Biochemist: The target is a bacterial IS3 family transposase: MINFTRKKTSRKKHSAAFKAQVAIEAIKEQETLSELSKRFGVHPQMISTWKREFLSRSPEIFSTKAPDEEDEKRE

The starting binder is a nanobody, numbered sequentially along its chain: QVQLQESGGGLVQAGGSLRLSCAASGNLSGIIARGWYRQAPGKEREFVAGIVFFVLHYADSVKGRFTISRDNAKNTVYLQMNSLKPEDTAVYYCAAYDYLRGRFYWGQGTQVTVSS

Folding the sequences together gives this model.
């Protein structure tokens, strides 16, 4: 016999914008991870992970802005 | 929603220095990066220097000569340009990245001209 209920608890989905917001608040270091956890409803280890990921990719902000191509020509 | 105002450009002889300022106003709550780009005549706009939180970045062509800094109380970012060369001649644009809207805001640009 198989008690087959595919766990009904799914992790709450976290949009890219929400993860960025939480990571940014953590980077400010104005609140502890525990305080942020209570405020955002996210486990402290998850917040720590998102902070680390955001910081490691922060240089890409300047590289993700492609050069403007309006000067392709039309002469 | 975010306004950027550059100042400090001008004419300077090679070997000289200039300090650019970029004051930001408006709703800055989504701004996580501030920096400078430049565009010389006939060339594409290129990255010069930037700050993301506390991480500083410089284009290879300006490392050791330019220093980016900020004064958070004034919402102002500075670019100290030392040992200027004629090839640094360009319009310098202040930029700010808003992570909530996923876009950059730009200033109007300030001309820097380095003569030999």
């Amino acid at each position: 016999m198989i008690n087959f209920t595919r766990k009904k608890t799914s992790r709450k989905k976290h949009s890219a914008a929400f993860k960025a917001q939480v990571a940014i608040e953590a980077i400010k270091e104005q609140e502890t991870l525990s305080e942020l956890s209570k405020r955002f409803g996210v486990h402290p280890q998850m917040i720590s992970t998102w902070k680390r990921e955001f910081l490691s990719r922060s240089p890409e902000i300047f590289s993700t802005k492609a050069p403007d191509e309006e000067d392709e020509k039309r002469e | 929603q975010v306004q950027l105002q550059e100042s400090g450009g001008g004419l300077v002889q090679a070997g000289g220095s200039l300090r650019l300022s970029c004051a930001a106003s408006g709703n800055l709550s989504g701004i996580i990066a501030r920096g400078w780009y430049r565009q010389a005549p006939g060339k594409e706009r290129e990255f010069v220097a930037g700050i993301v939180f506390f991480v500083l970045h410089y284009a290879d062509s300006v490392k050791g000569r330019f220093t980016i800094s900020r004064d958070n109380a004034k919402n102002t970012v500075y670019l100290q340009m030392n040992s200027l060369k004629p090839e640094d001649t360009a319009v310098y644009y202040c930029a700010a990245y808003d992570y909530l809207r996923g876009r950059f805001y730009w200033g109007q640009g300030t001309q820097v001209t380095v003569s030999s």

Structural biologist: Every structure and every change in binding here is a computed prediction, with no measurement to confirm it.

Biochemist: How does the nanobody fare with Ile32→Lys + Ile51→Val?

Structural biologist: It scores below the starting design, which remains our reference. Ile32, in CDR1, rests against the target's Ile24, Phe54 and Ile61, while Ile51, in CDR2, only grazes target Phe62. The mutant has no reliable pose. A charge may be unwelcome on that hydrophobic patch, though the two effects can't be separated.

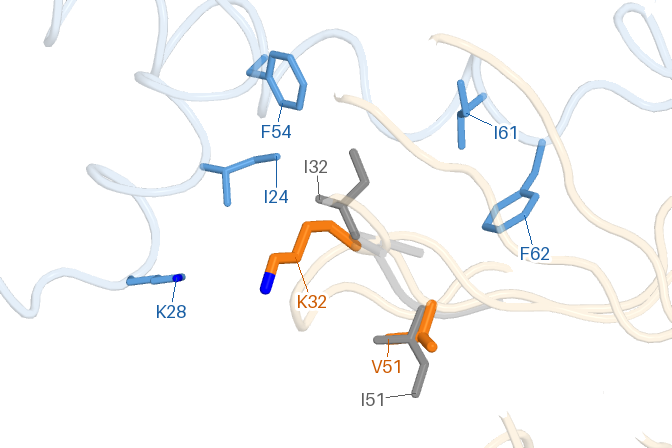
Ile32→Lys + Ile51→Val near target Ile24, Phe54, Ile61 and Phe62, with old side chains gray, new ones orange and target residues blue. The close-ups each come from a single predicted structure, whose polar contacts are dashed; the discussion ignores those that don't recur across predictions.

Biochemist: What about Val52→Ile + Tyr99→Phe?

Structural biologist: That also scores below the reference. Val52, in CDR2, meets target Ser58, Ile61 and Phe62, and Tyr99, in CDR3, covers target Ala20, Gln21 and Ile24. Adding a methylene and removing a hydroxyl are modest changes, yet the placement becomes uncertain, and the contacts don't say why.

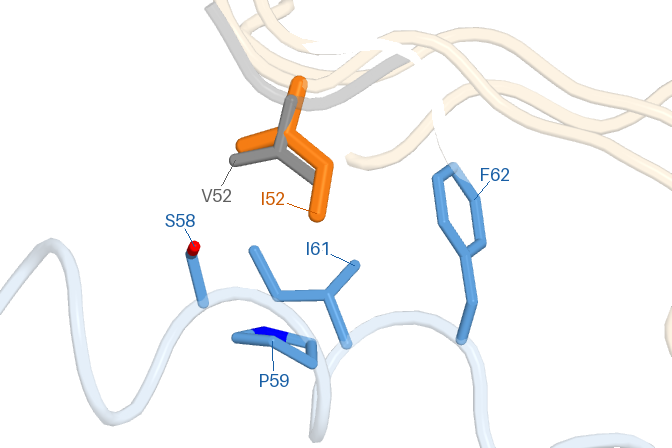
Val52→Ile beside target Ser58, Pro59, Ile61 and Phe62.

Biochemist: And Ile32→Val + Val52→Leu?

Structural biologist: It falls below the reference, with no trustworthy pose. Both original residues touch target Ile61. Valine may leave a gap at 32, or leucine may crowd 52, so staying hydrophobic doesn't appear to be enough.

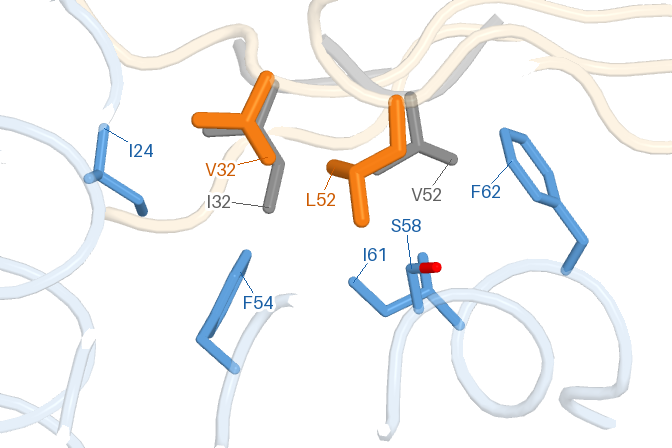
Ile32→Val + Val52→Leu among target Ile24, Phe54, Ser58, Ile61 and Phe62.

Biochemist: What does Ile32→Arg + Gly50→Asp do?

Structural biologist: It scores below the reference and can't be placed with confidence. Arginine brings a charge to Ile32's nonpolar site, and aspartate adds another where Gly50 skims target Phe62. Either could be costly to shield from water.

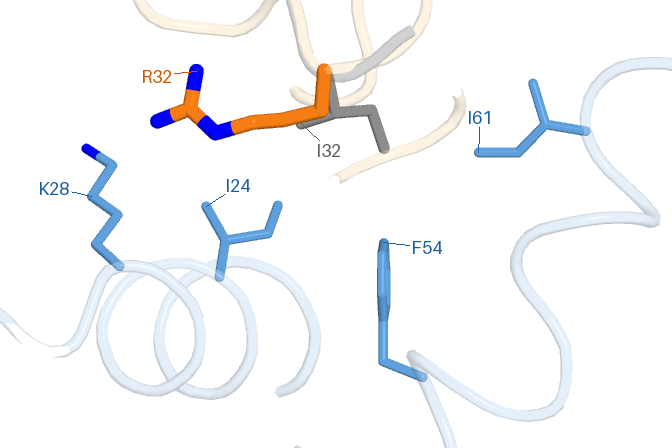
Ile32→Arg, laid onto the reference pose, near target Ile24, Lys28, Phe54 and Ile61.

Biochemist: Take Phe53→Ala + Tyr97→Asn + Tyr99→Leu.

Structural biologist: This one lands below the reference. In CDR2, Phe53 lies against target Ile24, Ile27 and Phe54; in CDR3, Tyr97 leans on target Ile61. With those rings and Tyr99's gone, no dependable pose emerges, plausibly because so much packing surface is lost.

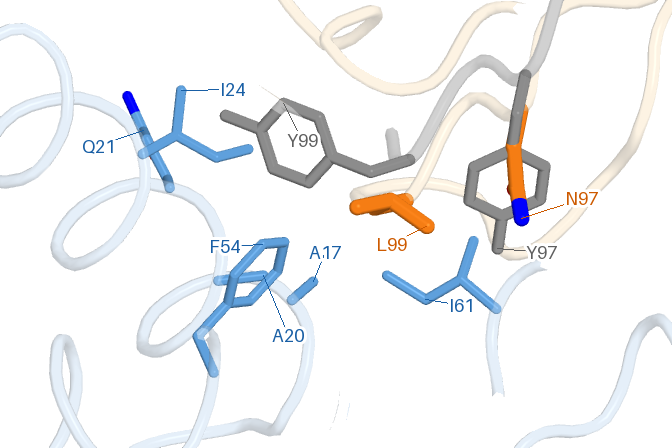
Tyr97→Asn + Tyr99→Leu near target Ala20, Gln21, Ile24 and Ile61.

Biochemist: How about Phe53→Tyr + Phe104→Leu?

Structural biologist: The pair scores below the reference, its pose unresolved. Phe104, in CDR3, contacts target Ile61 and Phe62, and leucine lacks its broad, flat face. The new hydroxyl at 53 could also sit poorly among nonpolar neighbours.

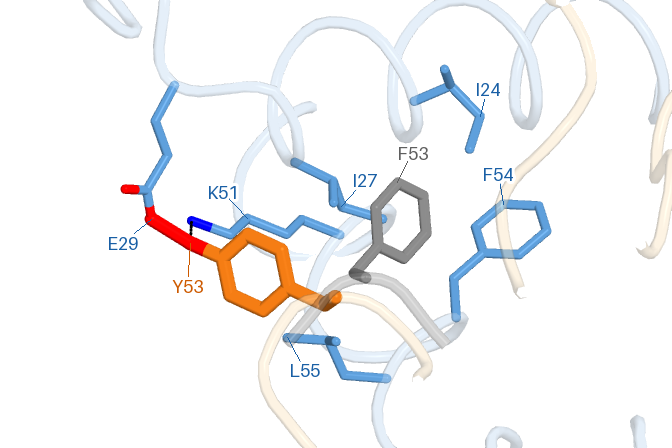
Phe53→Tyr beside target Ile24, Ile27, Phe54 and Leu55.

Biochemist: Where does Ile32→Phe + Gly50→Ala + Tyr99→Asp come out?

Structural biologist: Below the reference, without a convincing pose. Positions 32 and 50 gain bulk, while a small acid replaces the ring over target Ala20, Gln21 and Ile24. Crowding and lost packing are both possible causes.

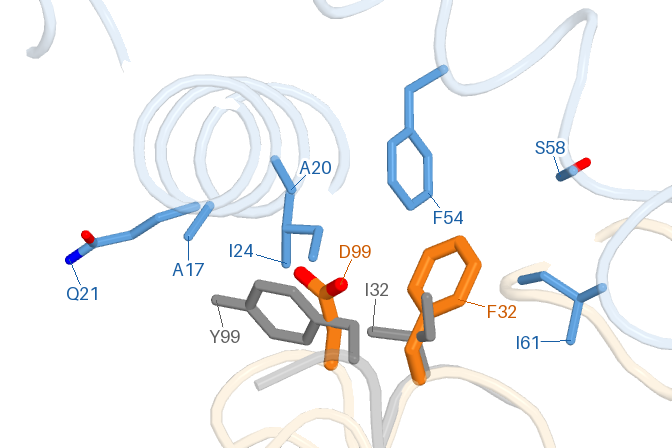
Ile32→Phe + Tyr99→Asp, laid onto the reference pose, near target Ala20, Gln21, Ile24, Phe54 and Ile61.

Biochemist: And Ile51→Pro + Phe53→Met?

Structural biologist: The mutant scores below the reference, and its placement is uncertain. Ile51 hardly meets the target, but proline could distort the strand leading into CDR2. Methionine, meanwhile, trades Phe53's rigid ring for a flexible chain.

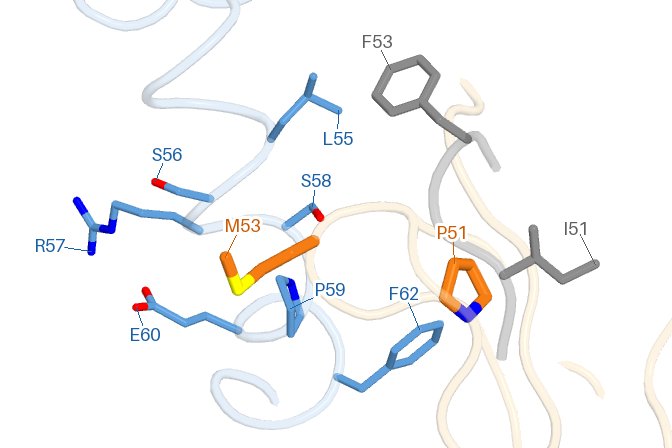
Ile51→Pro + Phe53→Met, laid onto the reference pose, near target Leu55, Ser58, Pro59 and Phe62.

Biochemist: What happens with Phe54→His + Phe104→Gly?

Structural biologist: It comes in below the reference, with no credible pose. The nanobody's Phe54, in CDR2, only brushes target Ile27 and Leu55. Glycine removes a whole ring from against target Ile61 and Phe62, so I suspect that substitution more, without being able to isolate it.

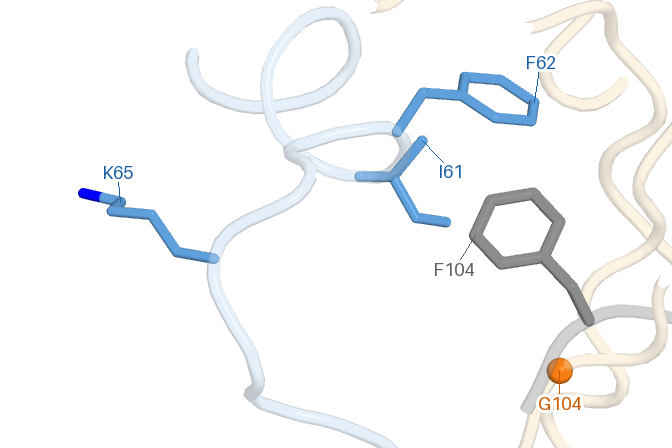
Phe104→Gly beside target Ile61, Phe62 and Lys65.

Biochemist: How about Phe54→Tyr + Tyr99→Trp?

Structural biologist: It scores above the reference and takes its place. Tyr54 now settles against target Ile27. Trp99 keeps the contacts with target Ala20, Gln21 and Ile24, and its larger ring may cover them better. Elsewhere, the nanobody's Trp106 gains packing and a hydrogen bond with target Asp71, while its Ala33 loses target Ile61. The two substitutions share the credit.

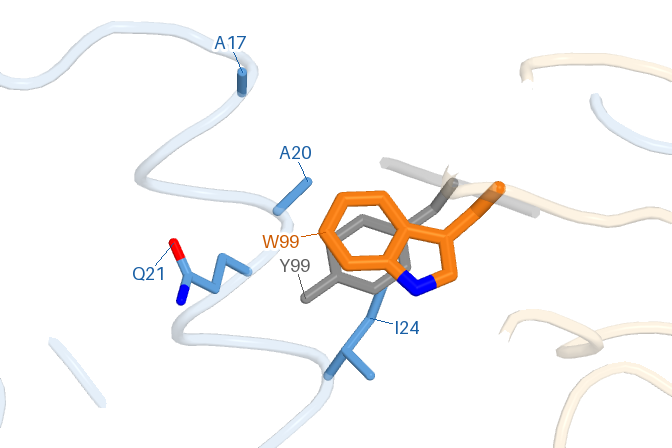
Tyr99→Trp beside target Ala17, Ala20, Gln21 and Ile24.

Biochemist: On that background, what does Val52→Pro + Val55→Leu do?

Structural biologist: This scores above the reference, so both substitutions carry forward. Pro52 keeps target Ser58 and Phe62 and exchanges Ile61 for Pro59. Where Val55 only skimmed the surface, the longer leucine rests on the target's own Leu55. The nanobody's Phe53 extends to target Leu55 and Ser58, and Ala33 regains target Ile61.

Proline may shape CDR2 to fit in a way isoleucine and leucine don't, though it isn't tested alone. His57 loses target Phe62, and Trp106 lets go of target Asp71, so that hydrogen bond looks dispensable.

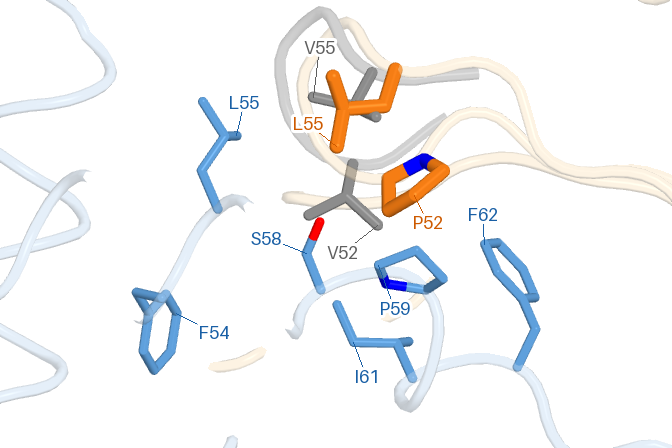
Val52→Pro + Val55→Leu near target Leu55, Ser58, Pro59, Ile61 and Phe62.

Biochemist: What about Ile51→Met + His57→Pro?

Structural biologist: That scores far below the reference. Ile51 makes only glancing contact with target Phe62, and His57, in CDR2, rests on target Pro59. The mutant has no reliable pose, and those contacts offer little explanation for so large a drop.

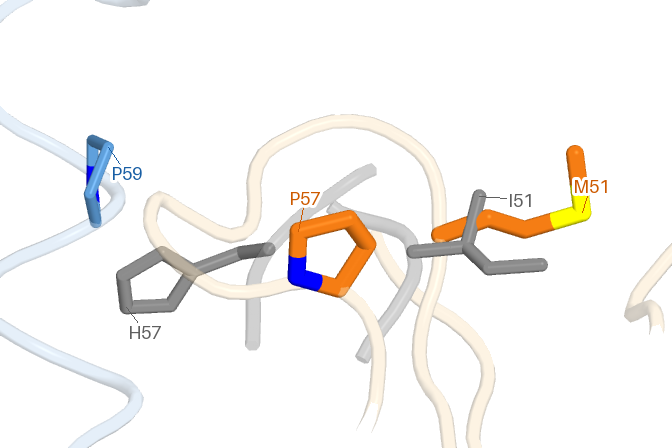
Ile51→Met + His57→Pro, with target Pro59.

Biochemist: And Ile51→Met + Leu56→Lys + His57→Pro?

Structural biologist: It scores above the reference and replaces it. Met51 still grazes target Phe62, and Pro57 keeps the contact with target Pro59. The nanobody's Leu55 now reaches Pro59 too, while Tyr54 leaves target Ile27.

Only Leu56→Lys separates this from the previous mutant, so it makes the difference in this background. Yet neither leucine nor lysine touches the target steadily. Lysine might suit an exposed loop position better, but the contacts can't account for the reversal.

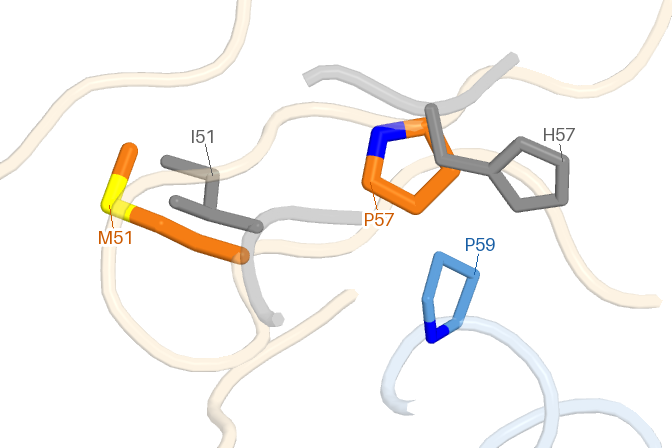
Ile51→Met + His57→Pro in the mutant that also carries Lys56, with target Pro59.

Biochemist: How does Phe53→Leu + Phe104→Leu compare?

Structural biologist: It falls far below the new reference and lacks a dependable pose. Phe53 by now spans target Ile24, Ile27, Phe54, Leu55 and Ser58, while Phe104 holds target Ile61 and Phe62. Leucine preserves the hydrophobicity, which suggests that ring size or shape matters at one or both sites.

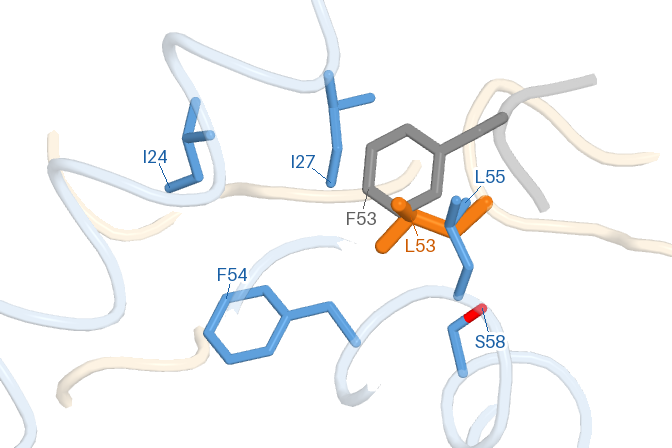
Phe53→Leu among target Ile24, Ile27, Phe54, Leu55 and Ser58.

Biochemist: Take Ile32→Val + Phe104→Arg.

Structural biologist: The result is far below the reference, with the placement in doubt. Valine shortens the side chain touching target Ile24 and Ile61, and arginine puts a charge where a ring meets target Ile61 and Phe62. Both could loosen the packing around Ile61.

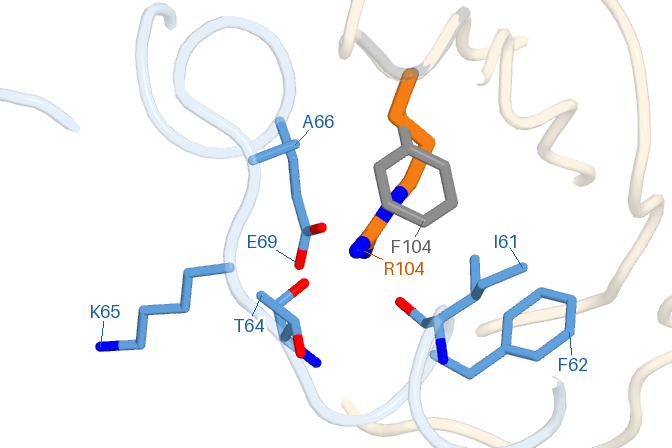
Phe104→Arg, laid onto the reference pose, near target Ile61, Phe62, Lys65 and Glu69.

Biochemist: What comes of Tyr54→Asp + Pro57→Leu + Phe104→Leu?

Structural biologist: This mutant scores far below the reference. In the reference, Tyr54 lies on target Leu55, an unpromising partner for aspartate, and Pro57 meets target Pro59. Leucines at 57 and 104 remove a backbone constraint and an aromatic face. Without a firm pose, I can't apportion the loss.

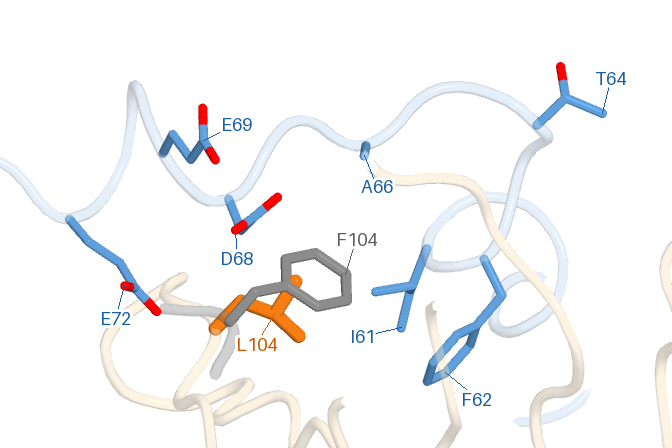
Phe104→Leu near target Ile61, Phe62, Thr64 and Ala66.

Biochemist: And Pro57→His + Trp99→Tyr + Phe104→Met?

Structural biologist: It scores below the reference, which stands. His57 still meets target Pro59, but the nanobody's Leu55 no longer does. Tyr99 retains target Ile24 while losing Ala20 and Gln21. Met104 loses target Phe62 and only brushes Ile61. That thinner packing fits the weaker predicted binding, though no single substitution can be blamed.

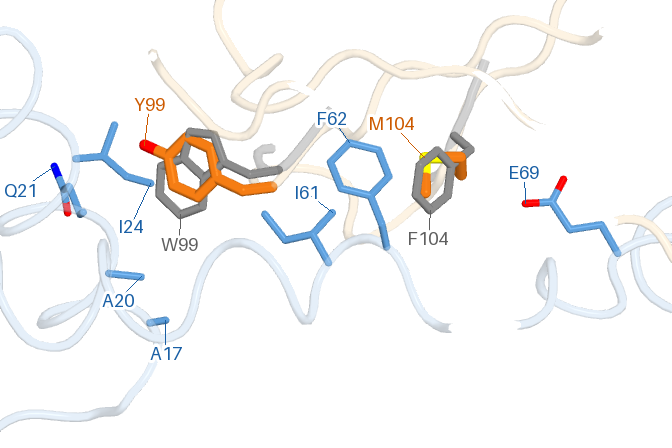
Trp99→Tyr + Phe104→Met near target Ala20, Gln21, Ile24, Ile61 and Phe62.

Biochemist: Which design is best overall?

Structural biologist: The one carrying Ile51→Met + Val52→Pro + Phe54→Tyr + Val55→Leu + Leu56→Lys + His57→Pro + Tyr99→Trp. It scores far above the start, although its predicted interface is only moderately confident.

Its sequence is: QVQLQESGGGLVQAGGSLRLSCAASGNLSGIIARGWYRQAPGKEREFVAGMPFYLKPYADSVKGRFTISRDNAKNTVYLQMNSLKPEDTAVYYCAAYDWLRGRFYWGQGTQVTVSS

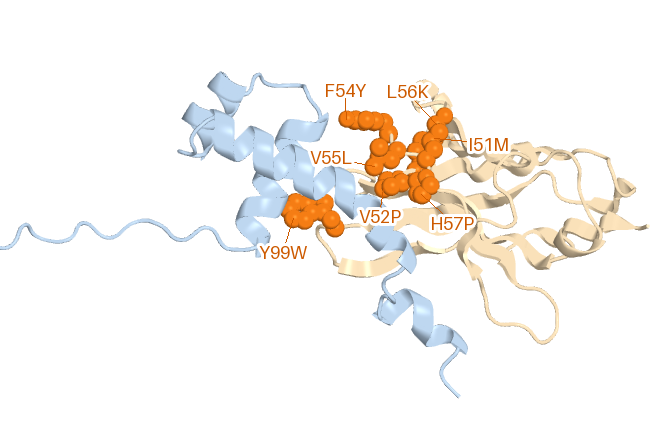
The whole final complex, with the target pale blue, the nanobody pale orange and side chains that differ from the start as orange spheres.

Biochemist: So what does this target want from a binder?

Structural biologist: The predictions favor close, mostly hydrophobic packing against its helices. Target Ile61 and Phe62 form a hub: the nanobody's Ala33 and Phe104 touch both, Tyr97 meets Ile61, framework Tyr37 and Phe47 meet Phe62, and Ile32 bridges Ile61 and Ile24.

They also favor a large aromatic, Trp99, over target Ala20, Gln21 and Ile24, and phenylalanine at 53, reaching from target Ile24 and Ile27 to Ser58. The rest of CDR2 does best with compact prolines at 52 and 57 by target Pro59, and tyrosine at 54 and leucine at 55 against target Leu55. With Met51 and Pro57 present, lysine is preferred to leucine at 56, despite making no steady contact.

The predictions argue against charges on the hydrophobic patches, against shrinking the aromatic contacts, and against replacing Ile32, Phe53 or Phe104, even with similar residues. Since these substitutions always come with others, that advice rests on recurring patterns and is less certain for any single position.